# Designing a minibinder against a bacterial ASCH domain-containing protein

Target sequence: MVAYNFKKQFVPLIEAGLKRQTIRAPRKRHTKPGEAIQLYTGMRTRACRKLVNPDPICISVEPLLMNDELGIKLDDRWLSQNALETLAVADGFSDWESCSRFFETVHGLPFQGVLIKWEPQEDNQ

Starting binder sequence: MSASEEEFEEIYEAYLKLMDGDASDEELREIIVKLAKAIGLNDVYSLKSYSREQLEAAIEFLREALEIRYKKQ

Backbone model:
Amino acid sequence: MVAYNFKKQFVPLIEAGLKRQTIRAPRKRHTKPGEAIQLYTGMRTRACRKLVNPDPICISVEPLLMNDELGIKLDDRWLSQNALETLAVADGFSDWESCSRFFETVHGLPFQGVLIKWEPQEDNQ
Amino acid sequence: MSASEEEFEEIYEAYLKLMDGDASDEELREIIVKLAKAIGLNDVYSLKSYSREQLEAAIEFLREALEIRYKKQ
Repeated sequence: MVAYNFKKQFVPLIEAGLKRQTIRAPRKRHTKPGEAIQLYTGMRTRACRKLVNPDPICISVEPLLMNDELGIKLDDRWLSQNALETLAVADGFSDWESCSRFFETVHGLPFQGVLIKWEPQEDNQ
Repeated sequence: MSASEEEFEEIYEAYLKLMDGDASDEELREIIVKLAKAIGLNDVYSLKSYSREQLEAAIEFLREALEIRYKKQ
């Protein structure tokens, strides 16, 4: 089971179920489809807490390339402008411009990584 | 644009009416589904466990995203 940490700006959107994806740099082990994932804020601090219970299930992990001029490429296709704006909102940004500025600041562009998506598990309530 | 101008205006008027302070939590959930659909987020799950604060935060985020997408000069 893999854990992911989120900045405060994304917390309300994750808790509301509006953000169900994250874009991450490559690392030795990411989650895989069918695996439960743990979503946290404040990891390695006393403010650490889990954002979603029960743990959501990963449904996809896709290679992603992000480019200032061309937008986002998923696998082998560049997204249309409408799909690009929709993906930016799904990732927790108001638009593509805000999304691209965030990733430029944190990672630099062009950026290569993965798009991880999850589905919540319904609580038995 | 993924939704018609008439559809955006109808959703926006409903949003303003409900946020006038009279909206129930159920009405907020209905608005979230409509706003999310308007910007292409068609897969919205149950919101029944969310607090009113979570519902309002979701609505504000979606409203901002929709206004940017629809952008006026």

All structures and outcomes here are computed predictions, judged at the binding interface rather than measured.

## Design 1

Q: The starting binder is the current lead. Its helix 3 sets Phe61 against target Leu13, Val89, Gly92 and Phe93, and Ala65 against Val89. What does F61Y/A65I do?

A: It brings a large predicted loss, with no reliable binding pose. An added hydroxyl or a bulkier neighbour may crowd this mostly nonpolar patch, but neither swap is tested alone.

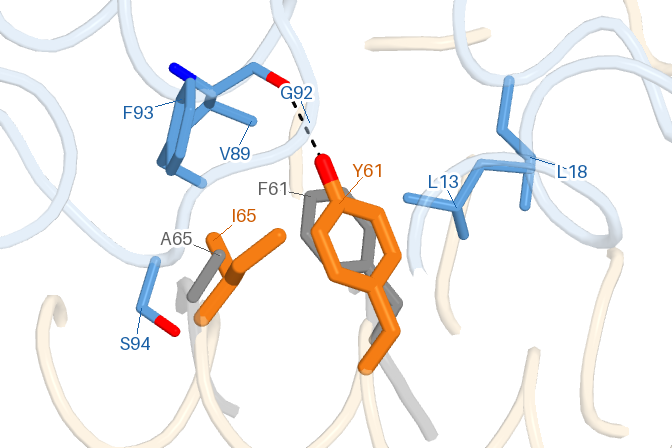
F61Y/A65I near target Leu13, Val89 and Phe93, with old side chains gray, new ones orange and target residues blue. In every panel, a dashed line is a polar contact in that particular model; only those that persist from model to model count as bonds in the text.

## Design 2

Q: In binder helix 3, Ala58 touches target Leu18, while Arg69 hydrogen-bonds to target Asn82 and rests on Glu85. How does A58V/R69F fare?

A: The result is a predicted loss. Val58 meets target Pro12, but Phe69 finds no steady partner, and binder Ile39 loses its backbone hydrogen bond to target Thr86. Phenylalanine cannot replace arginine's hydrogen bonding, which may contribute.

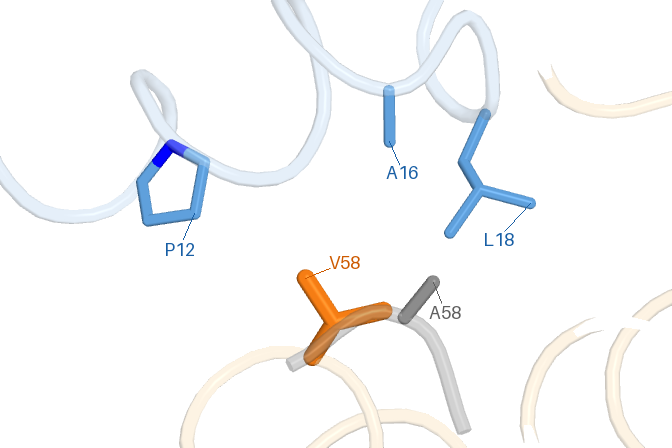
A58V beside target Pro12, Ala16 and Leu18.

## Design 3

Q: Binder Ser2, in a loop, grazes target Asn82, and binder Ala57, in helix 3, grazes target Pro12. What follows from S2Q/A57L?

A: The prediction is essentially unchanged. Gln2 stays marginal, and Leu57 settles against Pro12, a contact that may be too peripheral to matter.

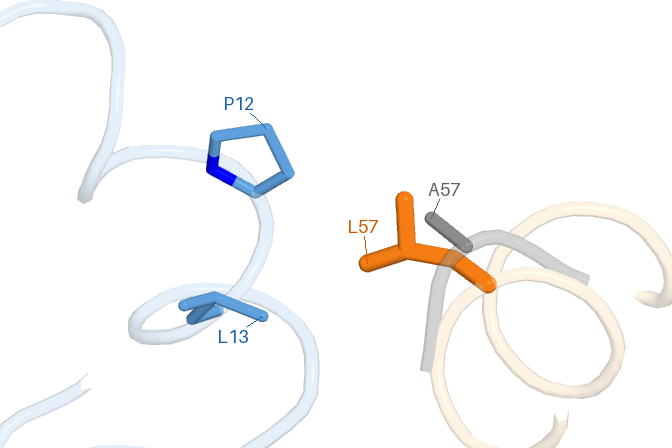
A57L beside target Pro12 and Leu13.

## Design 4

Q: What happens with A58V alone, replacing the binder alanine that touches target Leu18?

A: It is predicted to be about neutral. Val58 trades Leu18 for target Pro12, and binder Tyr45 and Leu47 reach target Ala16. This points to R69F as the likelier cause of the loss in design 2. The starting binder remains the current lead.

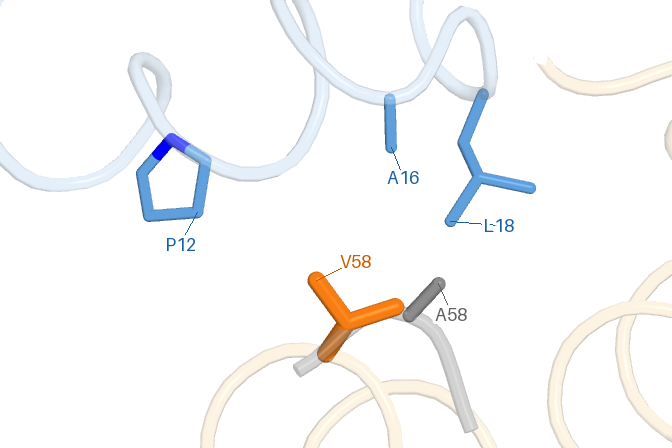
A58V with target Pro12, Ala16 and Leu18.

## Design 5

Q: In the binder's loop, Leu41 contacts target Ala90, while Val44 and Ser46 brush target Arg20 and Glu122, respectively. Binder Phe61 occupies the patch around target Leu13 and Phe93. What does L41I/V44A/S46A/F61L do?

A: A large predicted loss follows, and the model cannot place the binder with confidence. Leucine may fill the patch less well than a flat ring, though four simultaneous swaps leave the cause open.

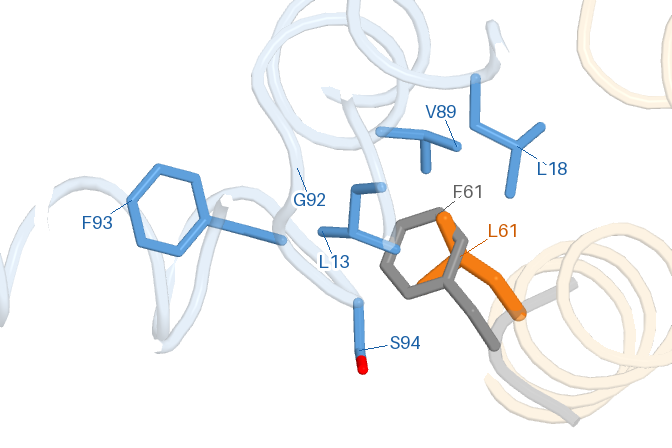
F61L among target Leu13, Leu18, Val89 and Phe93.

## Design 6

Q: Binder loop residue Tyr50 lies against target Glu15 and Ala16 and hydrogen-bonds to their backbone and that of Gly17. How does Y50I fare?

A: It gives a predicted gain and becomes the current lead. Ile50 keeps only the Ala16 contact, but binder Leu41, Val44 and Leu47 now reach target Val89, Leu18 and Ala16, respectively. Binder Asp43 also no longer sits near the like-charged target Glu119. A compact hydrophobic residue may let the loop settle better, outweighing the lost hydrogen bonds.

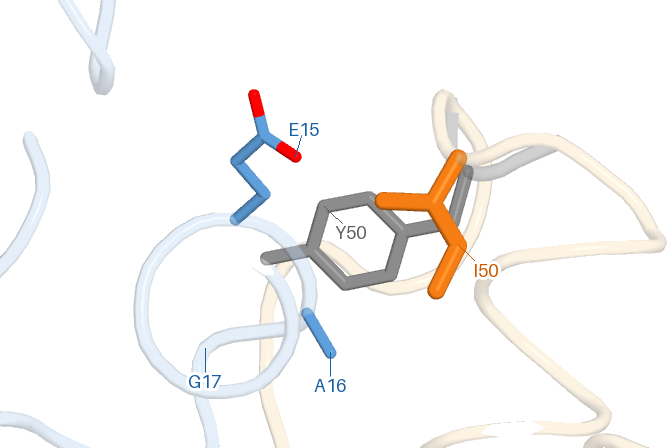
Y50I beside target Glu15, Ala16 and Gly17.

## Design 7

Q: Binder Leu41 now rests on target Val89 and Ala90, and binder Ile50 on target Ala16. Binder Tyr45 skims target Gly17, Arg20 and Pro120, while binder Ala58 skims target Ala16 and Leu18. What comes of L41N/Y45H/I50F/A58W?

A: The predicted loss is large, and no dependable pose emerges. Reduced hydrophobic contact at 41 or crowding by the new rings could contribute, but their effects cannot be separated.

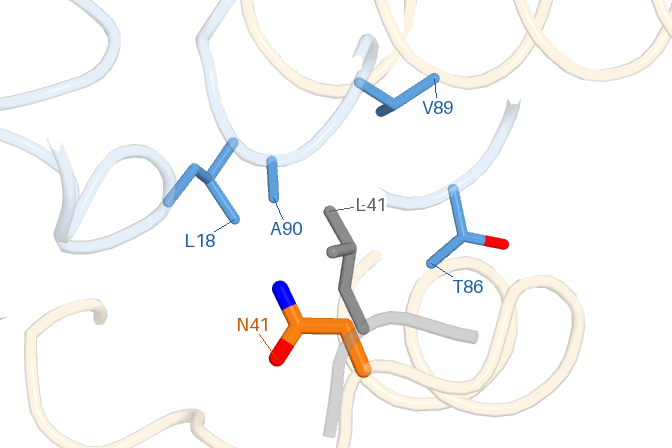
L41N, laid onto the earlier design's pose, near target Leu18, Thr86, Val89 and Ala90.

## Design 8

Q: Binder loop residue Leu47 touches target Ala16, and binder Arg69 engages target Asn82 and Glu85. What is the effect of L47Y/R69L?

A: The pair produces a predicted loss. Tyr47 spreads over target Glu15, Ala16, Gly17, Val52 and Pro120, yet Leu69 has no stable contact, and binder Glu64 and Ile68 leave target Ser94. As in design 2, a nonpolar residue seems ill suited to 69, although Tyr47 may share responsibility.

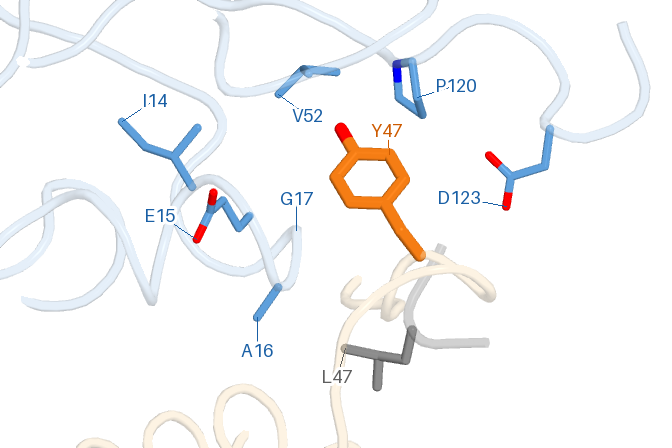
L47Y near target Glu15, Ala16, Gly17, Val52 and Pro120.

## Design 9

Q: Binder Leu41 sits against target Val89 and Ala90. What does L41Q do by itself?

A: It causes a large predicted loss. Gln41 only skims target Leu18, Thr86, Val89 and Ala90, and the backbone hydrogen bond from binder Ile39 to Thr86 disappears. In this setting, the polar amide apparently gives up hydrophobic packing without finding a partner in return.

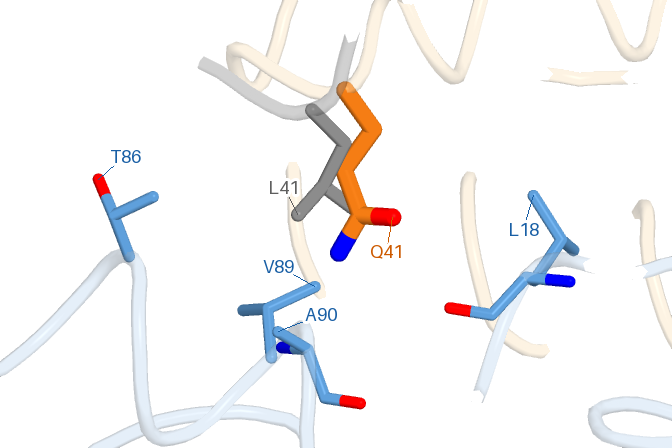
L41Q with target Leu18, Thr86, Val89 and Ala90.

## Design 10

Q: Binder Glu13, in helix 1, has no steady target contact. Binder Ile39, in helix 2, touches target Val89 and hydrogen-bonds through its backbone to Thr86. In helix 3, Ala58 brushes target Ala16 and Leu18, and Ile68 lies on target Ser94 and Asp95. How does E13A/I39V/A58V/I68N fare?

A: A predicted gain makes this the current lead, with all four swaps carried forward. Asn68 hydrogen-bonds to both Ser94 and Asp95, and binder Leu41 and Phe61 reach target Leu18. Val39 keeps the backbone bond, Val58 makes only light contacts, and Ala13 makes no steady ones. Matching an amide to two polar partners is a plausible explanation, but no swap is isolated here.

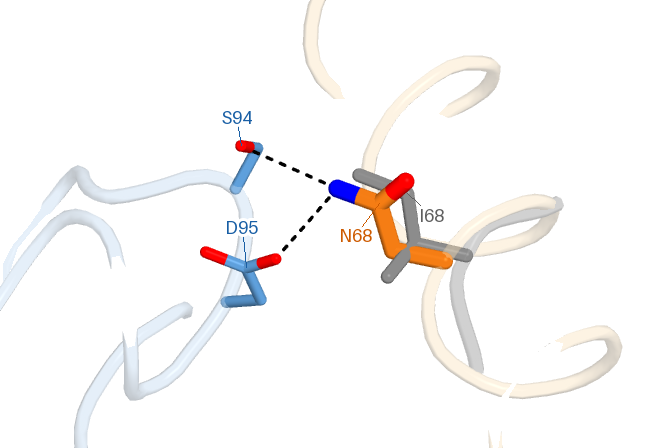
I68N beside target Ser94 and Asp95.

## Design 11

Q: Binder loop residue Asp43 makes a backbone hydrogen bond to target Arg20. What follows from D43W?

A: Little changes in the predicted outcome, so the current lead stands. Trp43 lies on target Leu18 and hydrogen-bonds to the backbone of Ala16, while binder Asn42 takes over the bond to Arg20. The contacts do not explain why the added packing brings no benefit.

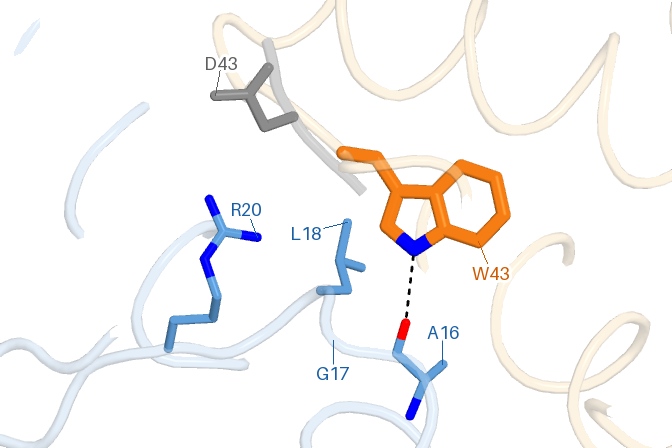
D43W near target Ala16, Gly17, Leu18 and Arg20.

## Design 12

Q: Binder Val39 bonds through its backbone to target Thr86, and binder Ile50 touches target Ala16. What does V39W/I50T do?

A: This design shows a predicted loss. Trp39 contacts target Val89 but lacks the backbone bond, and Thr50 has no steady partner. Binder Leu41 and Ala65 lose Val89, and binder Arg69 loses its bond to target Asn82. The large ring may displace its neighbours, or threonine may be too small and polar to hold Ala16.

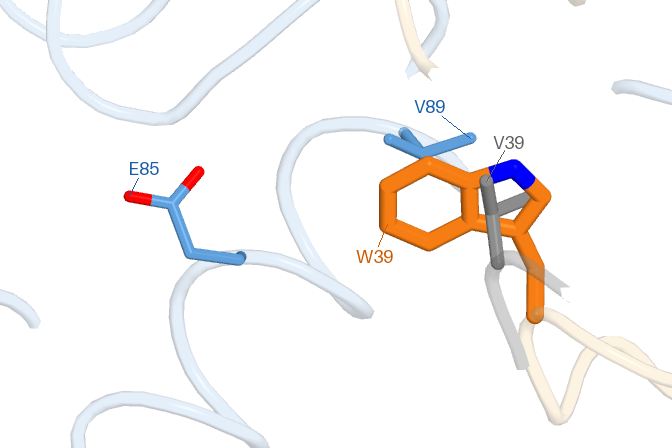
V39W beside target Glu85 and Val89.

## Design 13

Q: Binder Phe61 nestles among target Leu13, Leu18, Val89, Gly92 and Phe93. Farther along helix 3, Lys72 forms a salt bridge with target Asp95. How does F61W/K72Y fare?

A: The outcome is a large predicted loss. Trp61 keeps those contacts and adds a hydrogen bond to the Phe93 backbone, but Tyr72 only grazes target Glu85 and Asp95. Binder Leu41 and Leu62 also lose Leu18. The missing salt bridge, the bulkier ring at 61, or both could be responsible.

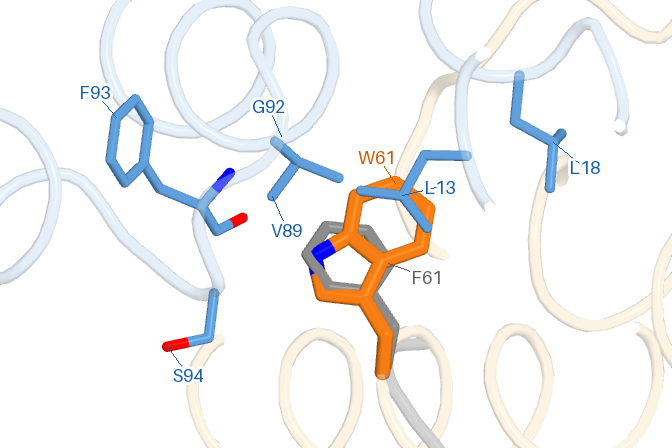
F61W among target Leu13, Leu18, Val89, Gly92 and Phe93.

## Design 14

Q: In the current lead, binder Leu41 touches target Leu18, Val89 and Ala90. What does L41Q do here?

A: The predicted result is about level, and the swap is not kept. Gln41 stays against Val89 and Ala90 and hydrogen-bonds to the backbone of target Thr86, though binder Arg69 loses its bond to target Asn82. Unlike in design 9, the amide finds a partner, which may offset its polarity. A swap's effect can depend on the rest of the binder.

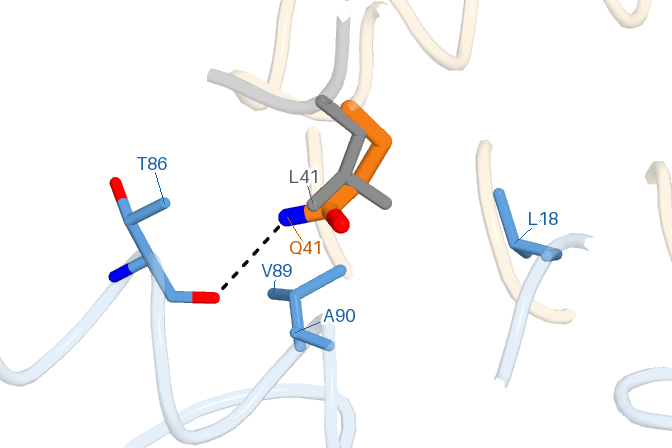
L41Q among target Leu18, Thr86, Val89 and Ala90.

## Design 15

Q: Binder loop residue Tyr45 now rests on target Arg20 and Pro120 and hydrogen-bonds to Glu119. What comes of Y45W?

A: There is no clear predicted gain or loss, and the current lead stays. Trp45 exchanges those contacts for one with target Gly17, suggesting that the tyrosine's interactions are dispensable.

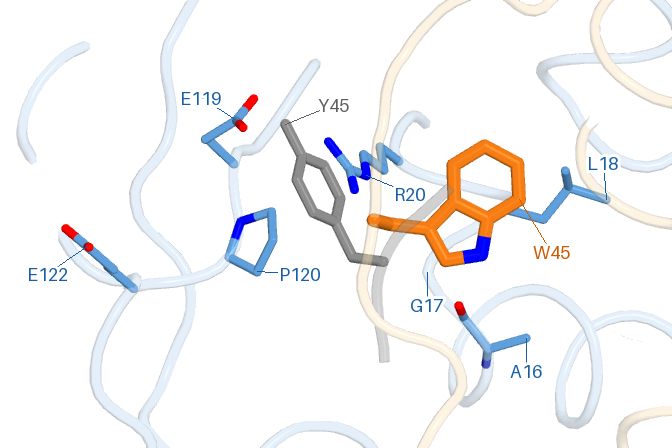
Y45W near target Gly17, Arg20, Glu119 and Pro120.

## Design 16

Q: Binder Asp43 has its backbone bond to target Arg20, and binder Tyr45 contacts target Arg20, Glu119 and Pro120. What does D43W/Y45P do?

A: Together they yield a predicted gain and become the current lead. Trp43 lies against target Leu18 and Arg20 and hydrogen-bonds to the backbone of Gly17 and Leu18. Pro45 also covers Leu18, while binder Phe61 and Leu62 lose contact with it. Binder Val44 gains a backbone bond to Arg20, and binder Ser46 pairs backbone to backbone with target Ala16. Since D43W alone is neutral, proline seems important, perhaps by restricting the loop to a shape that fits. Y45P is not tested alone.

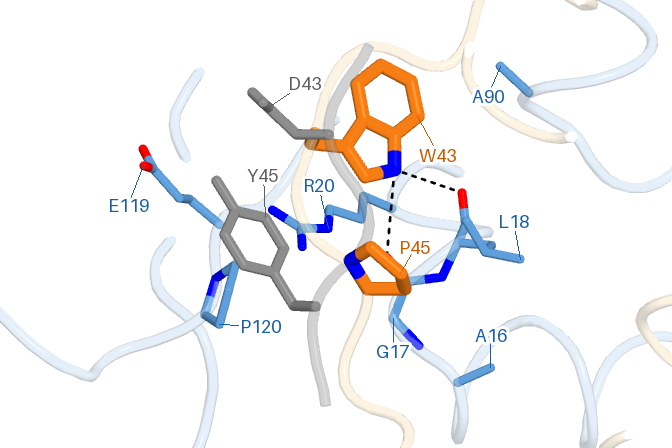
D43W/Y45P near target Ala16, Gly17, Leu18 and Arg20.

## What this target wants from a binder

Design 16 is the best overall, a large predicted gain over the start, with a confidently modelled interface. It carries E13A/I39V/D43W/Y45P/Y50I/A58V/I68N.

Final binder sequence: MSASEEEFEEIYAAYLKLMDGDASDEELREIIVKLAKAVGLNWVPSLKSISREQLEAVIEFLREALENRYKKQ

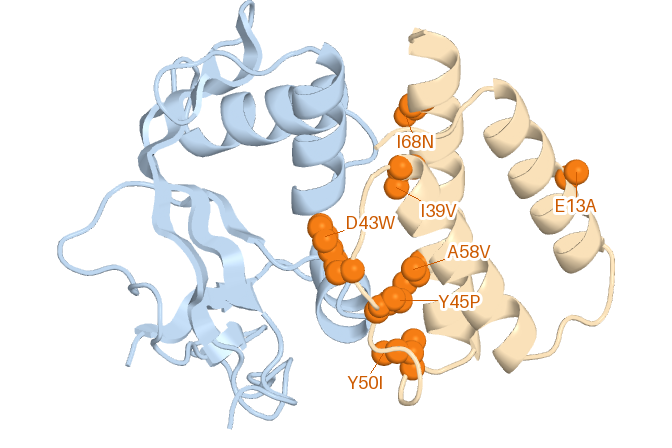
The final complex, with the target pale blue, the binder pale orange and side chains that differ from the start as orange spheres.

The predictions favor a hydrophobic centre, with binder Phe61 against target Leu13, Val89, Gly92 and Phe93. Binder Val39, Leu41 and Ala65 gather around target Val89, and binder Val58 meets target Pro12 and Leu13.

In the binder's loop, they favor Trp43 together with Pro45 over target Leu18, supported by hydrogen bonds to the stretch from target Ala16 to Arg20. Compact hydrophobic side chains, binder Leu47 and Ile50, suit target Ala16.

Toward the end of helix 3, they favor polar and positively charged side chains. Binder Asn68 hydrogen-bonds to target Ser94 and Asp95, binder Arg69 to target Asn82, Thr86 and the Glu85 backbone, and binder Lys72 forms a salt bridge with Asp95.

The predictions argue against replacing Phe61, removing the positive charge at 69 or 72, or putting a large ring at 39, although each of these is tested only alongside other swaps. A polar residue at binder position 41 is risky, and is neutral at best when it finds a hydrogen-bond partner.